Biochemist: A binder has to bury greasy patches without stranding the charges beside them, and this largely helical site on a MoaD/ThiS family protein from Sphingomonadaceae has both.

The target is: MTEVQIELCGRLADQLGRQISAVVPDRGLAVEGLLATLSTTFPPLEVPIASGRIKVCVNDEIVSQDYVVQPQDEVALFPPVSGG

The starting nanobody is: QVQLVESGGGSVQPGESLRLSCQASGRIFSKLPMAWYRQAPGKQRELVARISTEDNKIYGDSAWGRFTISRDNTRNTVYLQMTSLNVEDTAVYYCNGLLIIDEDDNEYERYWGRGTQVTVSS

A model of the two together, with the target as the first chain:
């Protein structure tokens, strides 16, 4: 189990700051599992994650929810685009 | 007002399957992200699965690979198909709906069902 730093971008940082951490197994954790953990661990993330429109970047590339995050990966979350 | 009613719980043996259903009242179901949570005796409630209004799905680590969440907007129903059940899956399962009123202002309402018991024992 390794602690991974996660960058919060845009308005996601308003209540939690620009970085949070999560524990990732040495074998990795799918993005959807990471999002589930984050939504329960950090209440301000529950609504953005529930909307299904958060973008997840790993090592500067947007990834799908079945992508497996490794302990050494650089992870960032971007907020949903306002569609007005 | 949204009311949520779970069904489909029961007692099964390890390795068996169950399908939980949650029916929502009202006409706003298609606008609700929905979720299943569970709470085992002596443990905190945990997220099992979540499904957005556009069918984007996420699973908690304990459910990943074994459970499937789905929704049917014509029947105002969300489902949790559970397979390969084991004794650690014994819990009360709760349906949850999250009405997002203003995403930019983080304004929302949360709805809970009363829960349905799932018991896995040999």
């Amino acid at each position: 189990m390794t602690e991974v730093q996660i960058e919060l971008c845009g308005r996601l940082a308003d209540q939690l700051g620009r970085q949070i951490s999560a524990v990732v197994p040495d074998r990795g954790l799918a993005v959807e599992g990471l999002l589930a953990t984050l939504s329960t661990t950090f209440p301000p993330l529950e609504v953005p994650i529930a909307s299904g429109r958060i973008k997840v970047c790993v090592n500067d590339e947007i990834v799908s929810q079945d992508y497996v995050v490794q302990p050494q990966d650089e992870v960032a979350l971007f907020p949903p685009v306002s569609g007005g | 007002q949204v009311q949520l009613v779970e069904s489909g719980g029961g007692s099964v043996q390890p390795g068996e399957s169950l399908r939980l259903s949650c029916q929502a009242s009202g006409r706003i179901f298609s606008k609700l992200p929905m979720a299943w949570y569970r709470q085992a005796p002596g443990k905190q409630r945990e997220l099992v699965a979540r499904i957005s209004t556009e069918d984007n799905k996420i699973y908690g680590d304990s459910a990943w690979g074994r459970f499937t969440i789905s929704r049917d907007n014509t029947r105002n129903t969300v489902y949790l198909q559970m397979t390969s059940l084991n004794v650690e899956d014994t819990a009360v399962y709760y349906c949850n709906g999250l009405l997002i009123i203003d995403e930019d202002d983080n304004e929302y309402e949360r709805y809970w069902g009363r829960g349905t018991q799932v018991t896995v024992s040999s």

Structural biologist: Every structure and change in binding here is computed, with no measurement to confirm it. Numbering runs sequentially along each chain and follows no antibody scheme. Each mutant is compared with its parent, the best design so far.

Biochemist: Is I58→K, in CDR2, a tighter or looser binder than the parent?

Structural biologist: Much looser, by prediction. I58 rests against the target's E32, L35 and A36, and the mutant has no reliable pose. Lysine probably pays for burying its charge, despite the nearby glutamate.

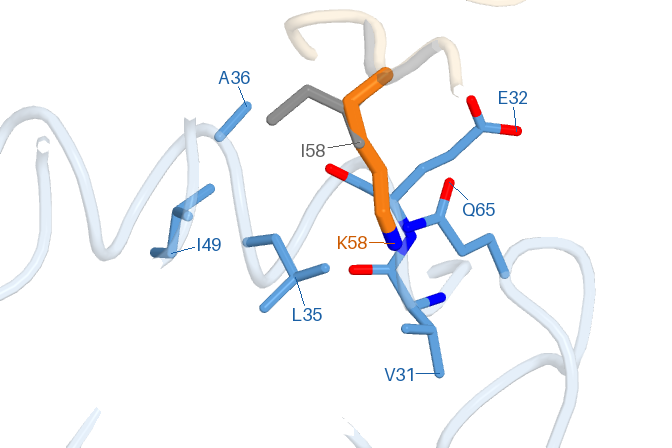
I58→K overlaid on the parent's pose, with the old side chain gray, the new orange, and target residues including E32, L35 and A36 blue. Dashes in these pictures mark polar contacts in a single prediction; a bond that most other predictions lack is treated as absent in the text.

Biochemist: Does R110→E, in CDR3, diminish binding?

Structural biologist: Yes, predicted binding falls sharply. R110 forms a salt bridge with target E46, so glutamate would presumably turn attraction into repulsion. No convincing complex emerges.

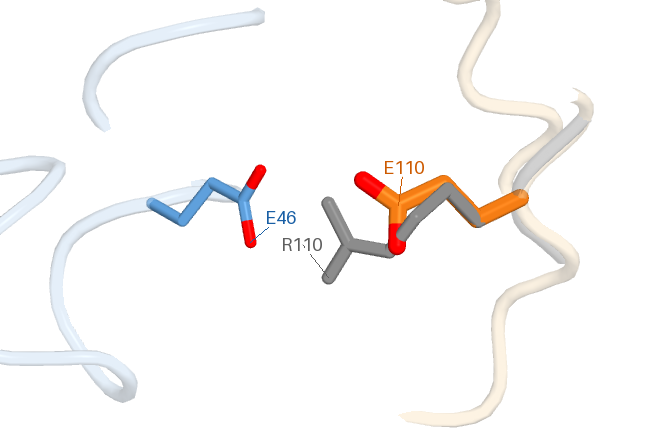
R110→E overlaid on the parent's pose beside target E46.

Biochemist: How does K57→D with I58→L and N106→Q rank?

Structural biologist: Below the parent in predicted binding. K57 only grazes target E32 and Q65, as N106 in CDR3 does Q15 and V47. Leucine might fit I58's niche less well, but the pose is uncertain and the edits can't be separated.

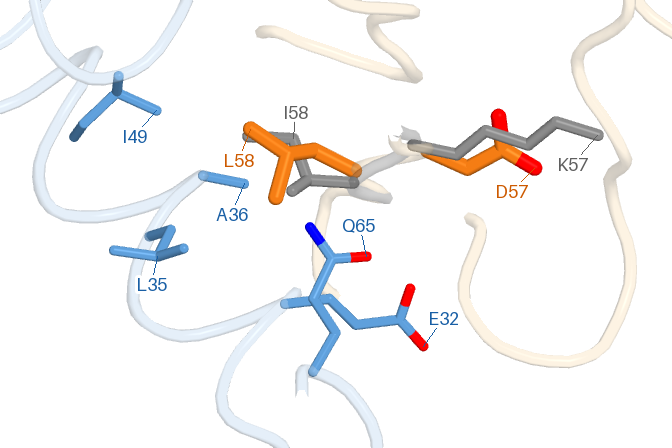
I58→L and K57→D near target E32, L35, A36 and Q65.

Biochemist: Is binding preserved, improved or reduced after S52→G, E103→M and Y108→Q?

Structural biologist: Greatly reduced in the prediction, with no dependable pose. In CDR3, E103 pairs with target R53 and touches P80, while Y108 covers V47. S52 in CDR2 only skims the target. Losing the charge pair or the cover could each matter.

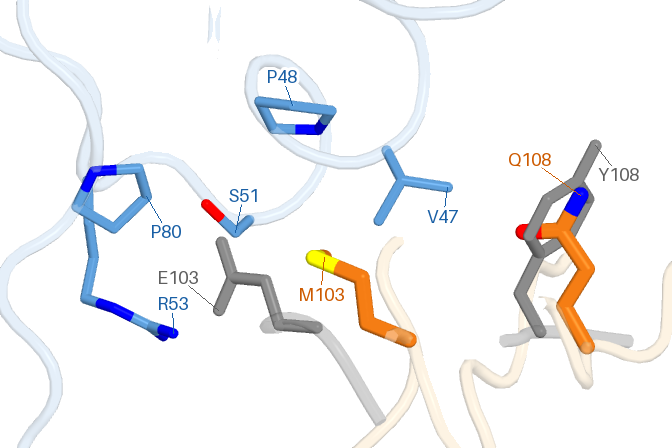
E103→M and Y108→Q overlaid on the parent's pose near target V47, R53 and P80.

Biochemist: Will R50→E, L98→Y and R110→L bind worse?

Structural biologist: Yes, far worse is the expectation. Both arginines pair with target E46, and L98 in CDR3 touches V47. The mutant can't be placed reliably, but removing both positive charges and adding an acid near E46 looks unfavorable.

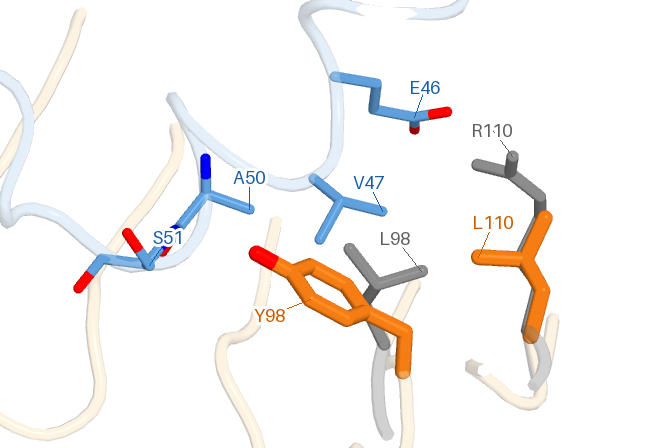
L98→Y and R110→L overlaid on the parent's pose near target E46 and V47.

Biochemist: Is K57→F tighter or looser?

Structural biologist: Looser, as modelled. The lysine only brushes target E32 and Q65 and the mutant's pose is unresolved, so the contacts don't explain it.

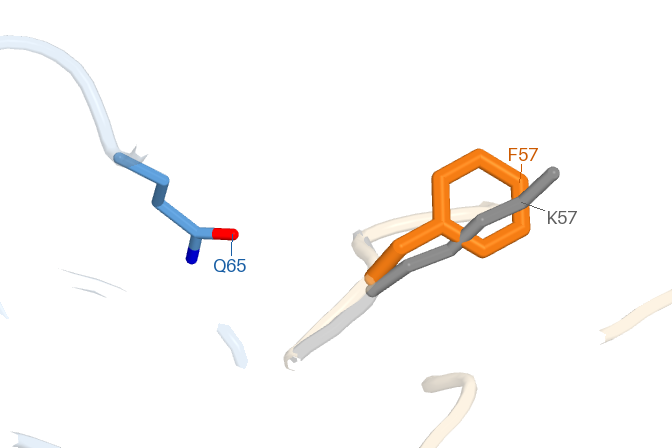
K57→F beside target Q65.

Biochemist: Is binding diminished with I58→S, E103→K and R110→M?

Structural biologist: Yes, the computed loss is large, with no trustworthy pose. Serine shrinks the hydrophobic contact at target L35, lysine faces positive R53, and methionine can't pair with E46. Any of these could contribute.

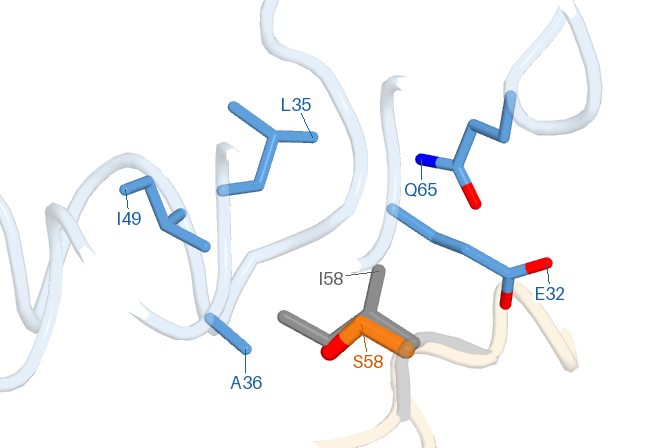
I58→S overlaid on the parent's pose near target E32, L35 and A36.

Biochemist: Where does I100→L, in CDR3, rank?

Structural biologist: Far below the parent, by prediction. I100 lies against target V47 and S51. Leucine is similarly greasy but branches farther out, so shape may matter, though there is no reliable pose to show how.

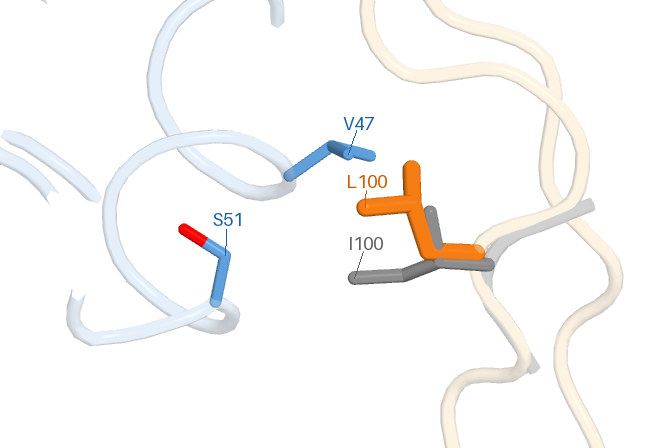
I100→L beside target V47 and S51.

Biochemist: Does Y108→P preserve, improve or reduce binding?

Structural biologist: It greatly improves predicted binding, and this becomes the parent. Proline keeps the contact with target V47. Binder Y59 gains a backbone-to-backbone hydrogen bond with target G33, and binder N106 a hydrogen bond to Q15. L98 shifts from target V47 to E46, while R50 loses its bridge to E46. Proline may stiffen CDR3 in a shape that suits the site.

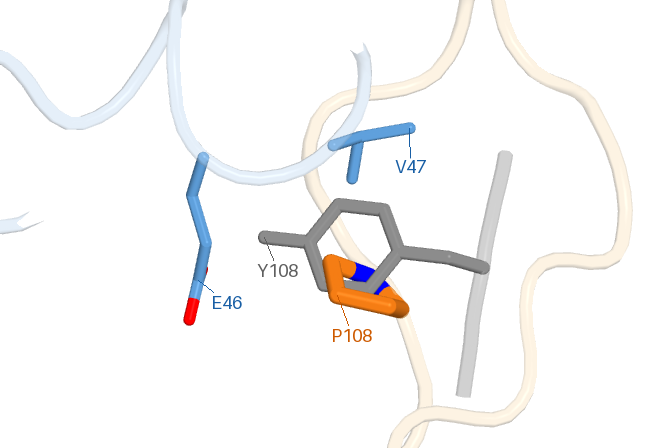
Y108→P beside target E46 and V47.

Biochemist: Do S52→N, I58→V and N106→G make it tighter or looser?

Structural biologist: Much looser in the model, with no settled pose. Valine offers less surface to target E32 and L35, and glycine gives up N106's contacts with Q15 and P44. S52 makes little contact, but its edit may contribute too.

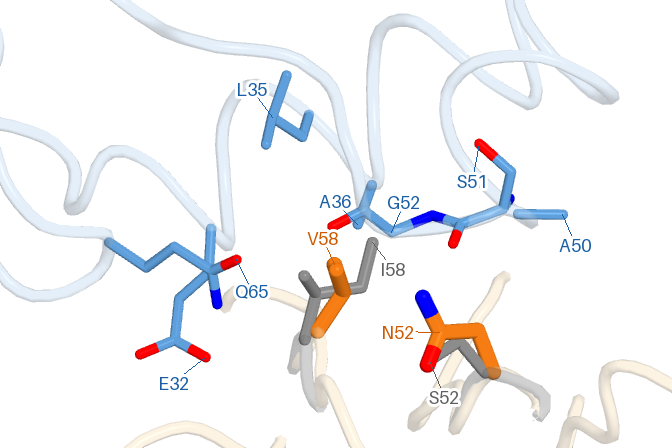
I58→V and S52→N overlaid on the parent's pose near target E32, L35 and S51.

Biochemist: Does K57→S diminish binding?

Structural biologist: Yes, by prediction. Position 57 loses its backbone hydrogen bond to target Q65, binder N56 lets go of G52 and Q65, and Y59 loses its bond to E32. Gains elsewhere, including R50's restored bridge to target E46, apparently don't compensate. Lysine may help position this stretch of CDR2.

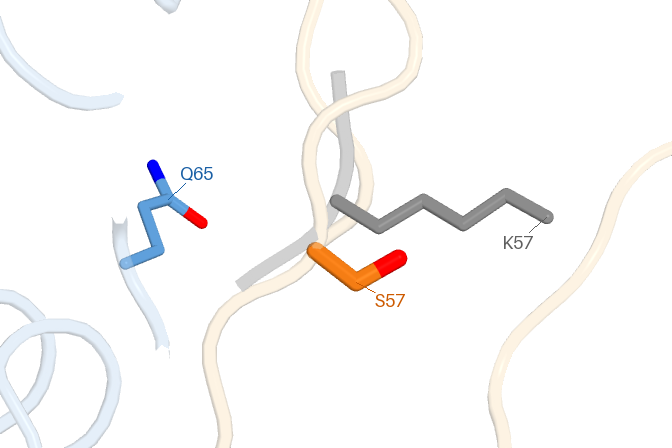
K57→S beside target Q65.

Biochemist: How does Y59→Q rank against the parent?

Structural biologist: Below it, as computed. Glutamine keeps the packing and backbone bond with target E32, and binder I58 gains contact with A36. The backbone bond to target G33 disappears, though that needn't be the cause.

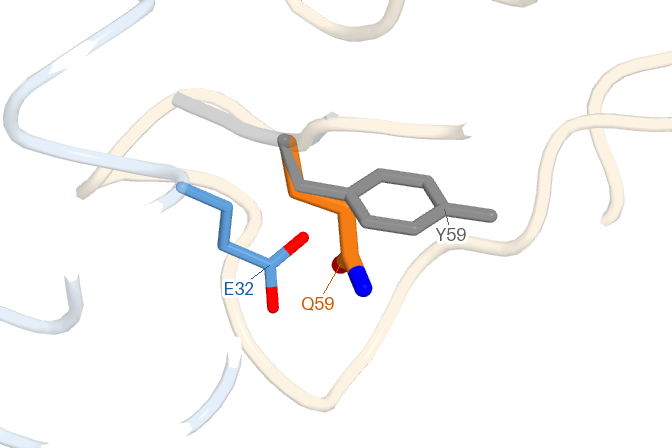
Y59→Q beside target E32.

Biochemist: What becomes of binding after I28→T, N56→Y and N106→D?

Structural biologist: It is predicted to drop. Position 28 in CDR1 makes no lasting contact either way, and Y56 retains the contacts with target G52 and Q65. D106 loses the hydrogen bond to Q15 and most contact with P44. That is a plausible cost, even though binder E54 gains a bridge to R53.

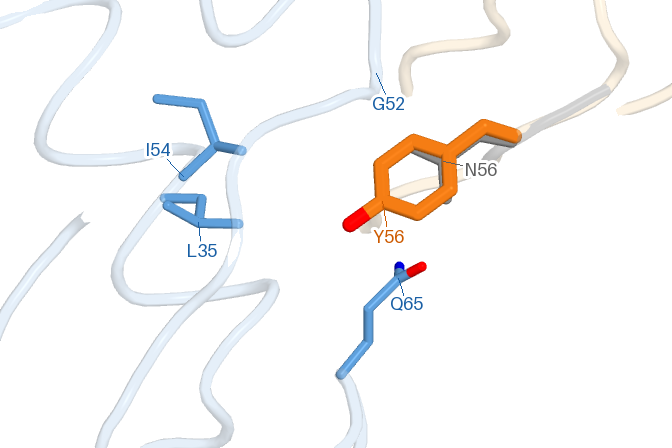
N56→Y near target G52 and Q65.

Biochemist: Will R50→M, K57→T and R110→K bind worse?

Structural biologist: Yes, far worse in the prediction, and the pose is uncertain. R50 touches target A50, K57's backbone bonds to Q65, and R110 pairs with E46. Lysine keeps the charge but lacks arginine's reach and forked hydrogen bonding, though its effect isn't isolated.

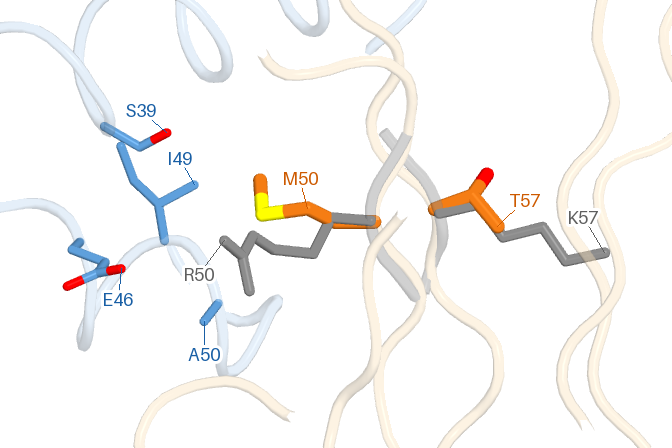
R50→M and K57→T overlaid on the parent's pose near target E46 and A50.

Biochemist: Is the mutant with E54→D, D104→Y and N106→L tighter or looser?

Structural biologist: Tighter, by prediction, and all three edits carry forward. In CDR3, Y104 trades a salt bridge with target R11 for packing against R11 and P48. L106 gives up a hydrogen bond and lies against target Q15 and P44, and binder I100 gains contact with A50. Position 54 in CDR2 has no steady contact here, so added nonpolar burial seems the likelier explanation.

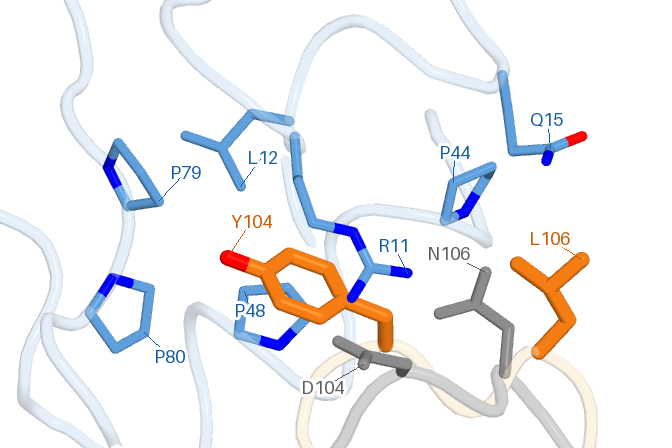
D104→Y and N106→L near target R11, Q15, P44 and P48.

Biochemist: Is binding diminished by N56→Y, Y59→A and I100→M?

Structural biologist: No, it is predicted to be enhanced, making this the parent. Y56 lies against target G52 and Q65 without the former hydrogen bond. A59 keeps only the backbone bond to E32, and M100 keeps V47 but loses A50. Binder Y104 now reaches target P79. Aromatic packing may outweigh the losses, but no single edit can take the credit, and the G33 bond looks dispensable.

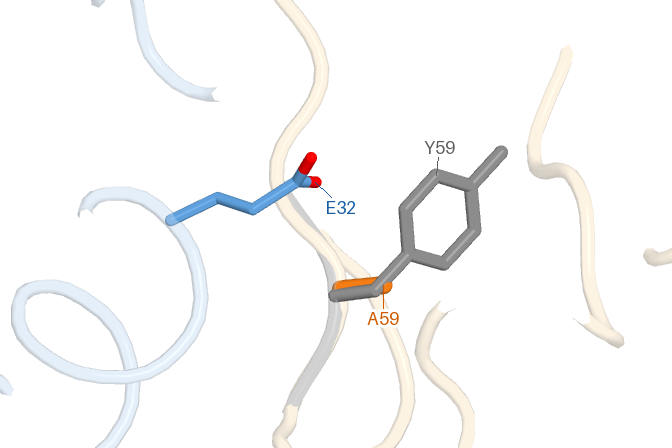
Y59→A beside target E32.

Biochemist: Where does M100→I with Y104→D and L106→D rank?

Structural biologist: Below the parent, as modelled. I100 still touches target V47. D104 regains the R11 bridge but loses tyrosine's packing with R11, P79 and P80 and its hydrogen bond to the P80 backbone. D106 scarcely reaches Q15, and binder E103 loses packing too. This patch seems to prefer burial to added charge.

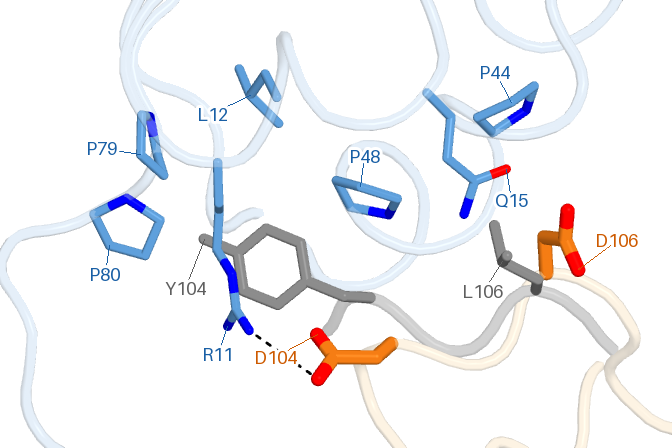
Y104→D and L106→D near target R11, Q15, P44, P79 and P80.

Biochemist: Is binding preserved, improved or reduced with I58→Y, D105→Y and R110→H?

Structural biologist: The predicted reduction is large, and no credible pose emerges. Tyrosine may be too bulky for I58's niche against target E32, L35 and A36. Histidine, shorter and mostly neutral, is unlikely to sustain R110's bridge to target E46. D105 in CDR3 only grazes target V47, though its edit can't be ruled out.

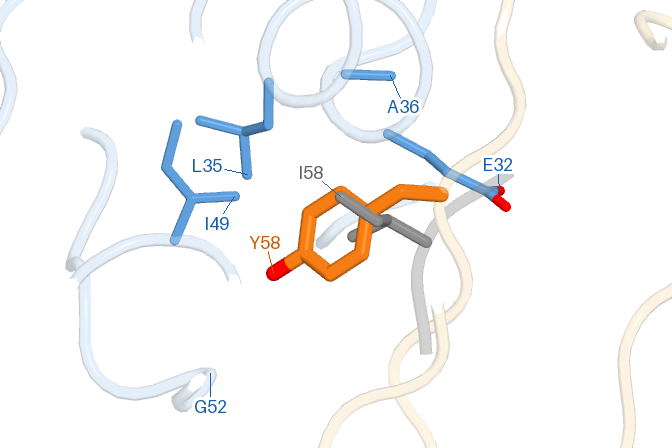
I58→Y near target E32, L35 and A36.

Biochemist: Is the mutant with D54→N, L98→F and L106→E going to bind worse?

Structural biologist: Yes, far worse, by prediction. In this parent D54 bridges to target R53, which neutral asparagine can't do. F98 moves from target E46 to V47 and A50, and E106 hydrogen-bonds to Q15 but leaves P44. Binder R50 regains its E46 bridge while Y104 loses P79. Lost pairing, extra bulk and lost packing could all contribute.

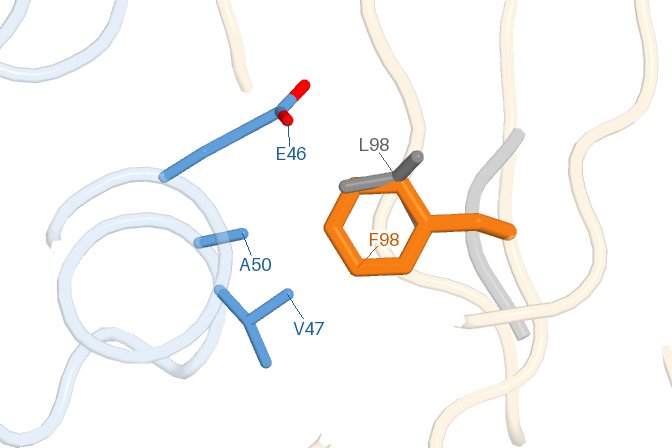
L98→F near target E46, V47 and A50.

Biochemist: Which design comes out best overall?

Structural biologist: The one carrying E54→D, N56→Y, Y59→A, I100→M, D104→Y, N106→L and Y108→P. It is predicted to bind far better than the start, with a confidently modelled interface.

Its sequence is: QVQLVESGGGSVQPGESLRLSCQASGRIFSKLPMAWYRQAPGKQRELVARISTDDYKIAGDSAWGRFTISRDNTRNTVYLQMTSLNVEDTAVYYCNGLLMIDEYDLEPERYWGRGTQVTVSS

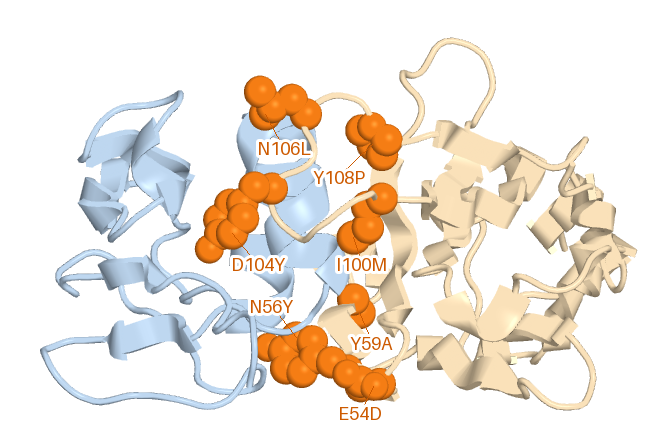
The whole final complex, with the target pale blue, the binder pale orange, and side chains that differ from the start as orange spheres.

Biochemist: So what does this target want from a binder?

Structural biologist: The predictions favor close-fitting nonpolar contacts bordered by charge pairs. That means isoleucine at binder position 58 against target E32, L35 and A36, and arginine at 110 facing target E46. Target V47 suits proline at 108, the clearest single gain, alongside methionine or isoleucine at 100. Tyrosine at 56 and 104 and leucine at 106 add packing, though they succeed only within groups of edits. The best model also pairs acids at 54 and 103 with target R53, while the unedited framework residues L47, D61 and W64 meet target A36, R27 and E32 respectively.

The predictions disfavor lysine at 58, an acid at 110, leucine at 100, glutamine at 59 and replacing K57. Every mutant that alters 58 or 110, or puts an aromatic at 98 or an acid at 106, also loses predicted binding, although most carry other edits too.